# Editing a nanobody against a CENP-V/GFA domain-containing protein

The target is a CENP-V/GFA domain-containing protein from Gammaproteobacteria.

Target sequence: MNTGSCLCGKVTYQIKGALGDVRYCYCETCRKASGSAFSANAKIPQQHFTLLRGWESLSRYESRPGKYRYFCSCCGSPIYVTVREEPDLVRVRLGGLNFEPETAITAHMWVDEKPLWHVIHDDPPQYPDVYDGSLD

Starting nanobody, numbered sequentially like the target: QVQLQESGGGLVQAGGSLRLSCAASAAIFKNYIMGWYRQAPGKERAAAAAATPEGVTLAADSVKGRFTISRDNAKNTVYLQMNSLKPEDTAVYYCAARSVSPPGNAYWGQGTQVTVSS

This is the structural model for those sequences.
């Protein structure tokens, strides 16, 4: 029911439960990884995230020690991120969802690194760096 | 060169269980997705279950809830616990390992036969 996929459809996954807090991250690494002014992410329990297809098209990039950015090697779509310090969590990239999540954007992170060509127009809080002092 | 050795296949009655093991000959577990494909007679080989080095799992719809995959990275080994087996699970099960960075060709085991009698 709650599924997601890459652009070419080779990598597919299922999400159980709610996504919780959705955050936009404007840091340089997130911008380069997403090809956008920001990445849209939700942290969910690893047990709520299951890949369904596309093992053979799944690849990752280690952007810093222990932080792995998984993407489809066929079409390039970002899928999810894992961080060694948070072994029970998966950070889902929302662009691949095939459903409308029941949650709203809760924060803009790393706004000090936001590109000048992008303007934030909504009301959630803007933080110059990490909201909780964590990694990104 | 990586060699994969499957074990644990065999004949089992419907409703029964089997545990497959796959040991890799080299310390590749940190950079490889590992798991099983299966091929029933007259059908194409299809992914059954797999796990990333970090423990994110893949499971085909036909086996969700019945098959559980686990990895022992210290032993360079992946396990498939197969419960509530059905005759349609009868197939040759191939262990496979594929690098996730950089992406590369898969390494394959020789296959182990699982036969589920009704």

All structures and binding effects here are computed, not measured.

## 1. T57→I

Does the T57→I variant lose predicted affinity for the target?

No, it gains affinity and becomes the working design. Threonine and isoleucine at this CDR2 position make the same backbone hydrogen bond with target L51. Binder V100 picks up packing against target Y70, but the local contacts do not explain the gain.

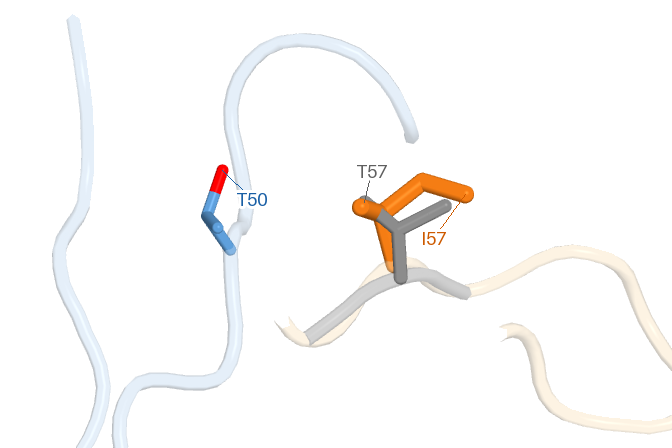
T57→I beside target T50, with the old side chain gray, the new one orange and the target blue. Throughout, dashed lines are the polar contacts of just the one model drawn; the text follows the consensus of the predictions, so the two can differ.

## 2. I33→S and G55→S

Judge the variant with I33→S and G55→S: does predicted binding drop?

Yes, steeply, and no reliable pose emerges. In CDR1, I33 rests against target W55 and L58, while binder G55 in CDR2 only grazes target Q46. Serine could cost hydrophobic contact at the first position or backbone freedom at the second. Both edits are dropped.

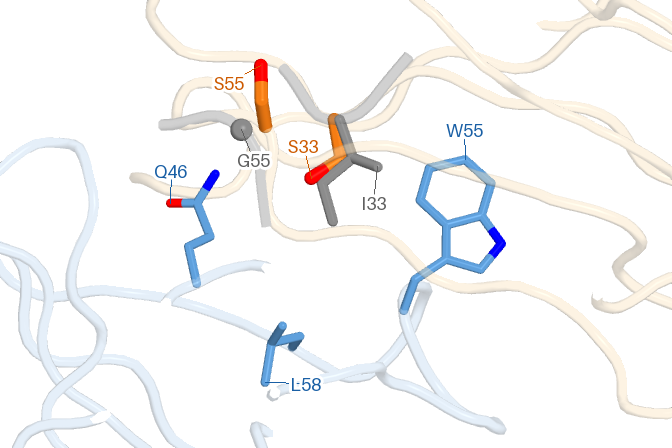
I33→S and G55→S with target Q46, W55 and L58.

## 3. A50→L

Does A50→L leave predicted binding better or worse than in the working design?

Much worse, so alanine stays. Both side chains at this CDR2 position touch target W55. With leucine, the hydrogen bond from framework Y37 moves from target E56 to W55. Binder V100 loses target Y70, and binder S101 loses its hydrogen bond to target R60's backbone. The extra bulk probably changes how the tryptophan sits.

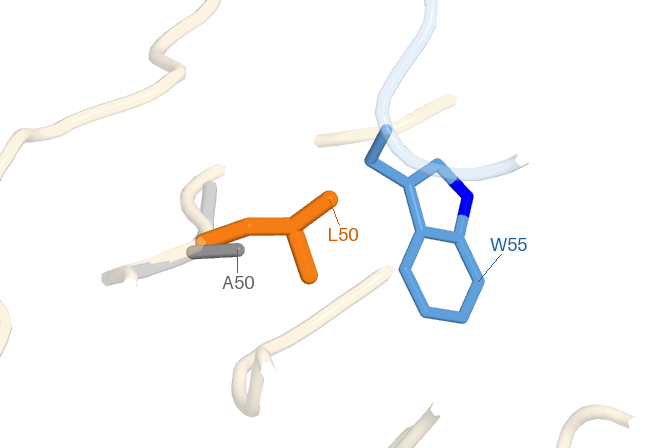
A50→L beside target W55.

## 4. A59→V and V100→E

Do A59→V and V100→E cost predicted affinity?

Yes, a great deal, and the model cannot place the binder confidently. In the working design, which stands, A59 of CDR2 pairs its backbone with target L51. V100 of CDR3 hydrogen-bonds through its backbone to target S59 and R60 and packs against R60 and Y70. Glutamate may suit that packing poorly, though A59→V could also be responsible.

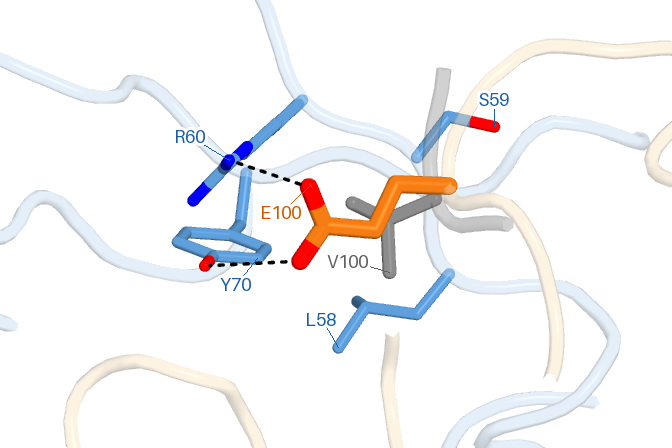
V100→E with target L58, S59, R60 and Y70.

## 5. G35→F and L58→F

Judge the variant with G35→F and L58→F: does modelled binding fall?

Yes, sharply, leaving no dependable pose, and neither edit is kept. G35 in CDR1 lies at the edge of target W55, and binder L58 in CDR2 lies against target L51, R53 and W55. Either added ring could crowd the tryptophan.

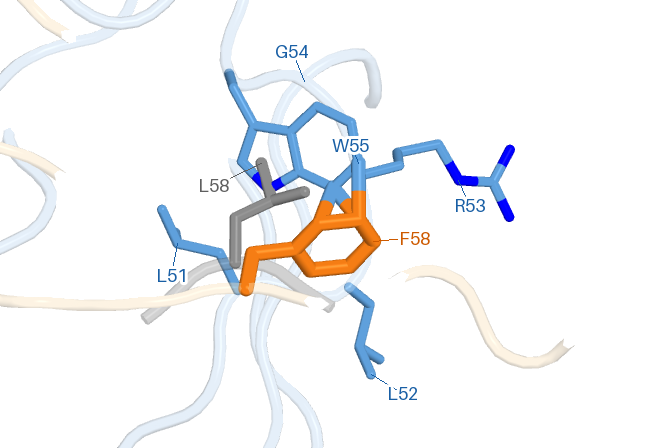
Binder L58→F with target L51, L52, R53, G54 and W55.

## 6. L58→Y and V100→I

With L58→Y and V100→I, is predicted binding better or worse?

Worse, and both are set aside. The tyrosine keeps target L51 and W55 but trades R53 for L52. Unlike valine, I100 neither pairs backbones with target R60 nor packs against Y70, although it touches S59 and R60. Binder Y37 also loses its hydrogen bond to target E56. Either edit could account for the decline.

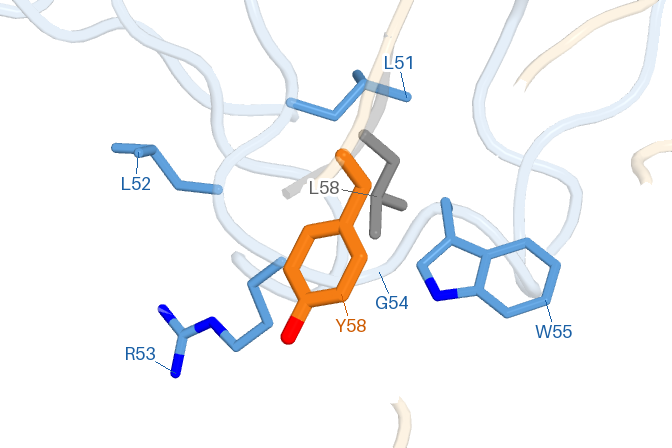
Binder L58→Y with target L51, L52, R53, G54 and W55.

## 7. E54→P and P103→I

Does the variant with E54→P and P103→I lose predicted affinity?

Yes, heavily, with no trustworthy pose, so the working design is unchanged. E54 in CDR2 forms a salt bridge with target R60, hydrogen-bonds to Y70 and packs against Y68 and Y70. Proline can supply neither polar interaction. That is a plausible cause, but CDR3's P103, which rests on target S59 and S73, changes too.

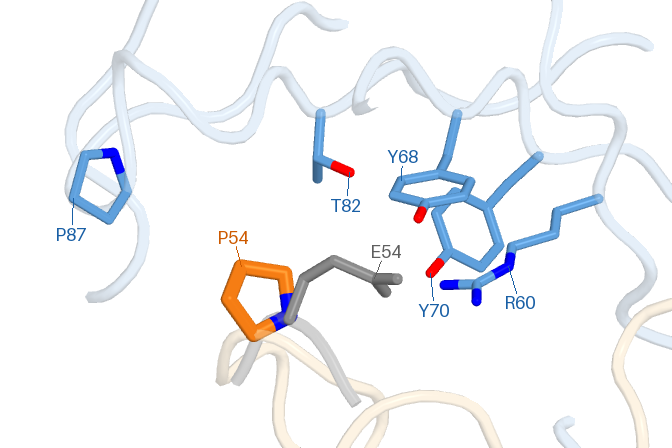
E54→P with target R60, Y68, Y70, T82 and P87.

## 8. K30→V and V100→L

Judge the variant with K30→V and V100→L: does predicted binding drop?

No, it climbs, and both edits enter the working design. Position 30 in CDR1 keeps its backbone hydrogen bond to target R60. L100 preserves valine's contacts and also reaches target L58, which binder I33 no longer touches. Binder E54 gains a backbone hydrogen bond to target Q46. Leucine's longer reach may fill this patch better, though the two edits share the credit.

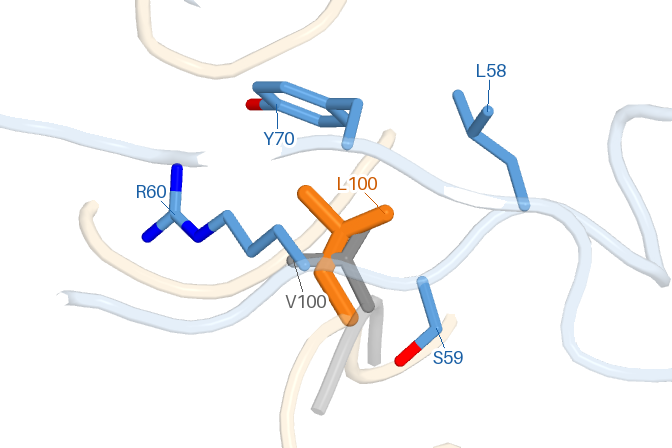
V100→L with target L58, S59, R60 and Y70.

## 9. I57→Y

Does I57→Y leave modelled binding better or worse than in the working design?

Worse, so isoleucine remains. Tyrosine keeps the backbone bond with target L51 and adds packing against target T50. The contacts leave the loss unexplained, and show that an added contact need not help.

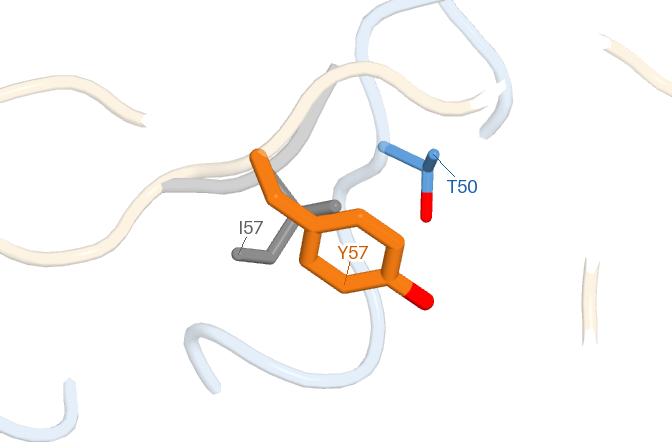
I57→Y beside target T50.

## 10. E54→N and S101→Y

Do E54→N and S101→Y lower predicted affinity?

Yes, greatly, and both are discarded. Asparagine hydrogen-bonds to target Q46 and Y70 but gives up the salt bridge with R60 and the packing on Y68 and Y70. In CDR3, Y101 lies against target R60 and Y61 without serine's hydrogen bond to the R60 backbone. Losing the charge pair probably matters, although this trial does not isolate it.

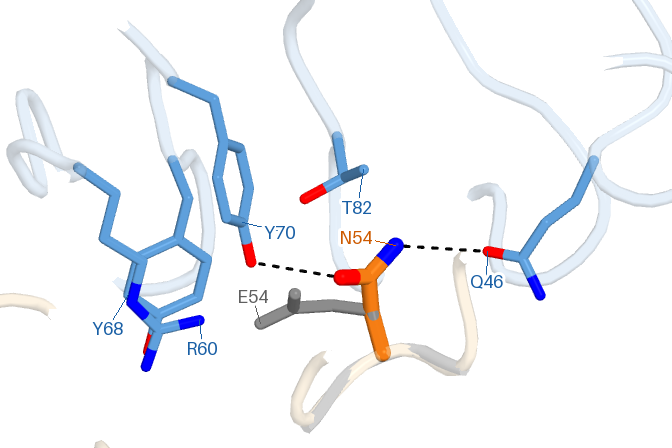
E54→N with target Q46, R60, Y68, Y70 and T82.

## 11. V56→L

Judge the V56→L variant: does predicted binding drop?

Yes, it drops, and valine stays. This CDR2 valine nestles among target Q46, F49, L51 and Y80. Leucine reaches target V90 but leaves L51, and two backbone hydrogen bonds disappear: binder G55 to target Q46, and binder A59 to target L51. The longer side chain seems to nudge CDR2 out of place.

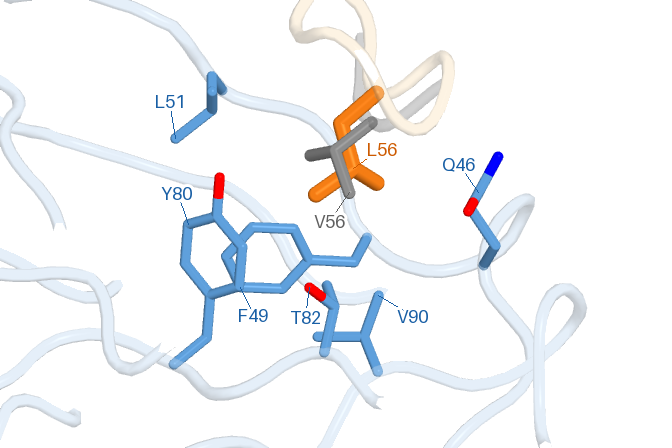
V56→L with target Q46, F49, L51, Y80, T82 and V90.

## 12. P53→L

Is binding predicted to be better or worse after P53→L?

Far worse, with no convincing pose, so proline is retained. It only brushes target R60 and Y70, so lost contact explains little. Its rigid ring may instead shape CDR2 and position the neighbouring E54.

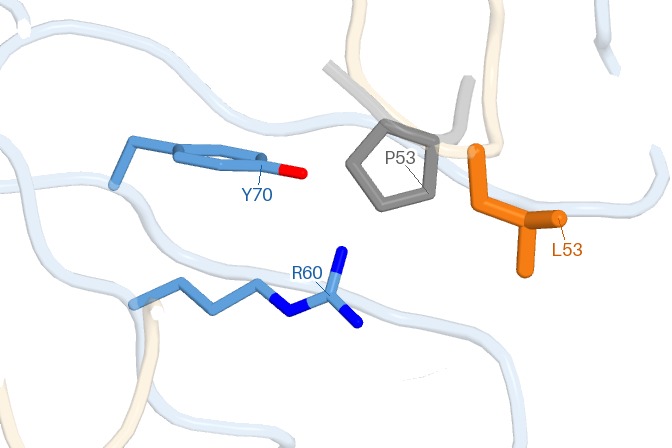
P53→L with target R60 and Y70.

## 13. A50→M and P103→L

Does the variant with A50→M and P103→L lose predicted affinity?

Yes, and neither edit carries forward. Methionine still touches target W55, but L103 has no stable contact to replace proline's with target S59. Binder P102 gains target F71, while CDR2 loses packing on target Y70 and backbone bonds to Q46 and L51. Crowding at position 50 would fit the leucine result, though the effects cannot be separated.

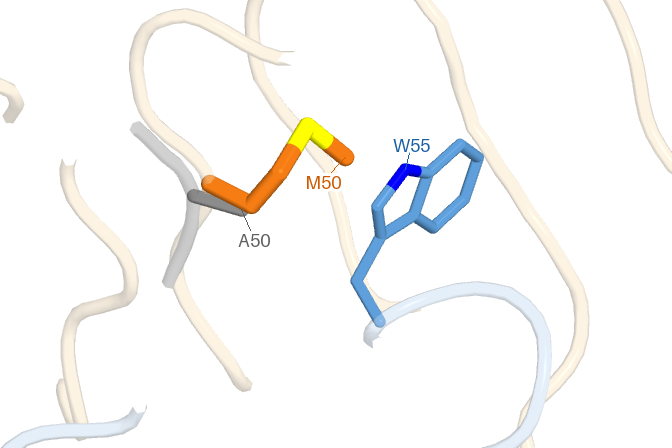
A50→M beside target W55.

## 14. M34→I and P103→T

Judge the variant with M34→I and P103→T: does modelled binding fall?

No, it rises, and this becomes the working design. Position 34 in CDR1 only skims target W55 before and after, and T103 gives up proline's contact with target S59. Binder P102 takes over that contact, Y37 gains packing on target E56, and R98 on target W55. Binder L58 meanwhile loses target L52 and R53. The benefit appears indirect and cannot be assigned to one edit.

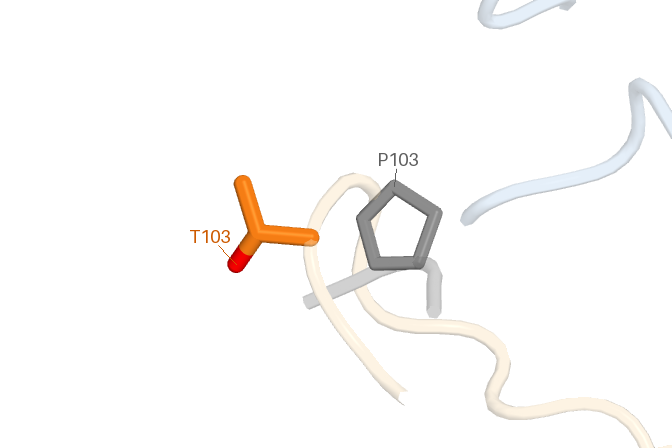
P103→T, with the old binder overlaid on the new pose and no target residue close enough to draw.

## 15. L58→F

Does L58→F alone leave predicted binding better or worse than in the working design?

Much worse, so leucine is kept. Phenylalanine holds target L51 and W55 and adds L52. In the framework, however, A47 loses target W55, and Y37 loses both its packing and its hydrogen bond with target E56. Tyrosine here also came with the loss of that bond, suggesting that a ring holds the framework off the target.

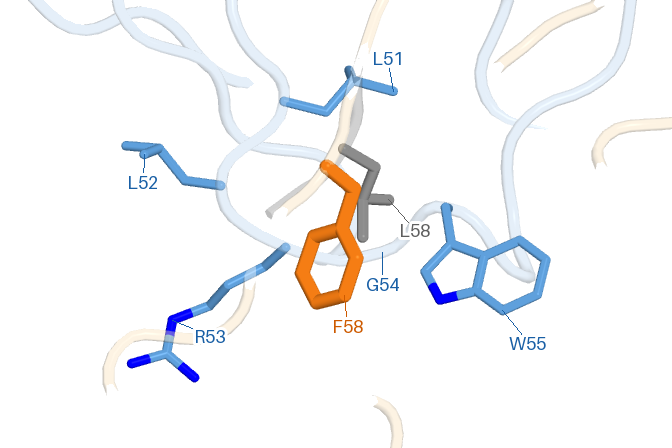
Binder L58→F with target L51, L52, R53, G54 and W55.

## 16. I34→M and A50→T

Do I34→M and A50→T cost predicted affinity?

Yes, by a wide margin, and both are dropped. The restored methionine makes no lasting target contact, while T50 touches target W55 as alanine does. Binder A59 loses its backbone bond to target L51, framework K64 its hydrogen bond to target Q14, and L100 its contact with target L58. Position 50 again seems short of room, but the reversal at 34 may contribute.

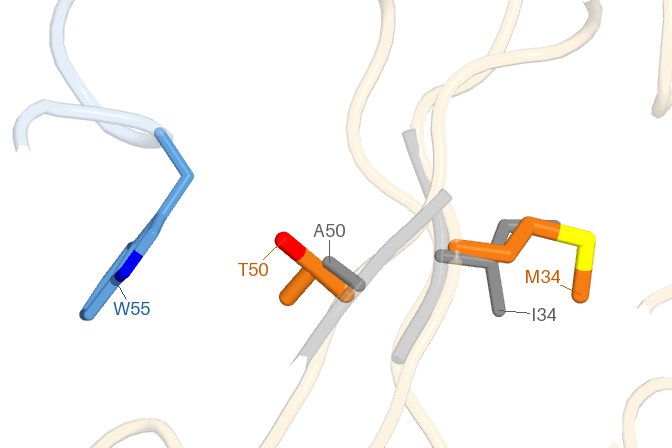
A50→T and I34→M with target W55.

## 17. G35→N and R98→I

Judge the variant with G35→N and R98→I: does predicted binding drop?

Yes, steeply, and no credible pose is found, so the working design stands. Binder G35 borders target W55, and R98 of CDR3 lies against target W55 and E56. Asparagine may intrude on the tryptophan's space, while isoleucine removes a long, positive side chain beside an acidic one. Either could be the cause.

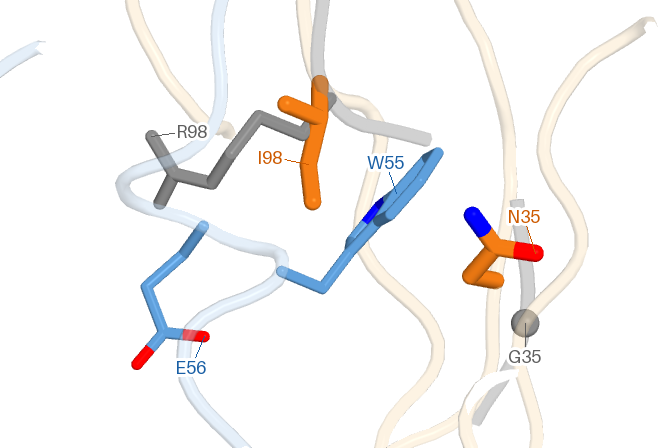
R98→I and G35→N with target W55 and E56.

## The resulting design

The best design comes from trial 14 and carries K30→V, M34→I, T57→I, V100→L and P103→T. It is predicted to bind far better than the starting nanobody, with a confidently modelled interface.

Final sequence: QVQLQESGGGLVQAGGSLRLSCAASAAIFVNYIIGWYRQAPGKERAAAAAATPEGVILAADSVKGRFTISRDNAKNTVYLQMNSLKPEDTAVYYCAARSLSPTGNAYWGQGTQVTVSS

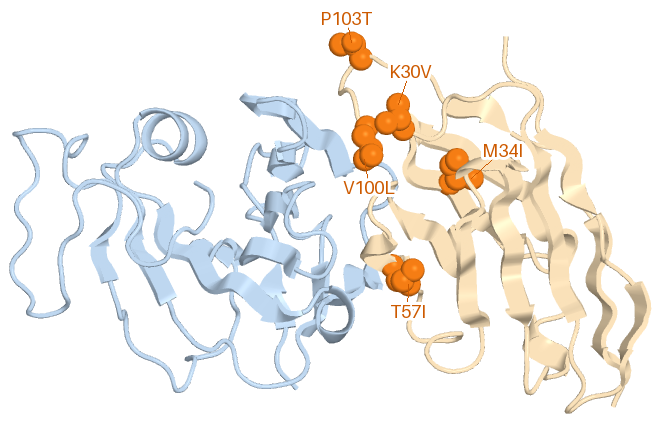
The final complex, with the target pale blue, the binder pale orange and side chains that differ from the start as orange spheres.

## What this target wants from a binder

The predictions favor a snug, largely nonpolar pocket for target W55, lined by binder I33, Y37, A47, A50, L58, A96 and R98. Alanine is preferred at 50 and leucine over an aromatic ring at 58. Glycine at 35 looks safest, although it was only replaced alongside other edits.

Along target L51, they favor backbone pairing from binder positions 57 and 59, with isoleucine at 57 and a compact valine at 56. Around target R60 and Y70, the favored arrangement is glutamate at binder 54 for the salt bridge, proline at 53, and leucine at 100 for packing and backbone pairing.

The predictions disfavor extra bulk around target W55 and substitutions that disturb CDR2's backbone bonds or remove its charge pair with target R60, even when they add contacts elsewhere.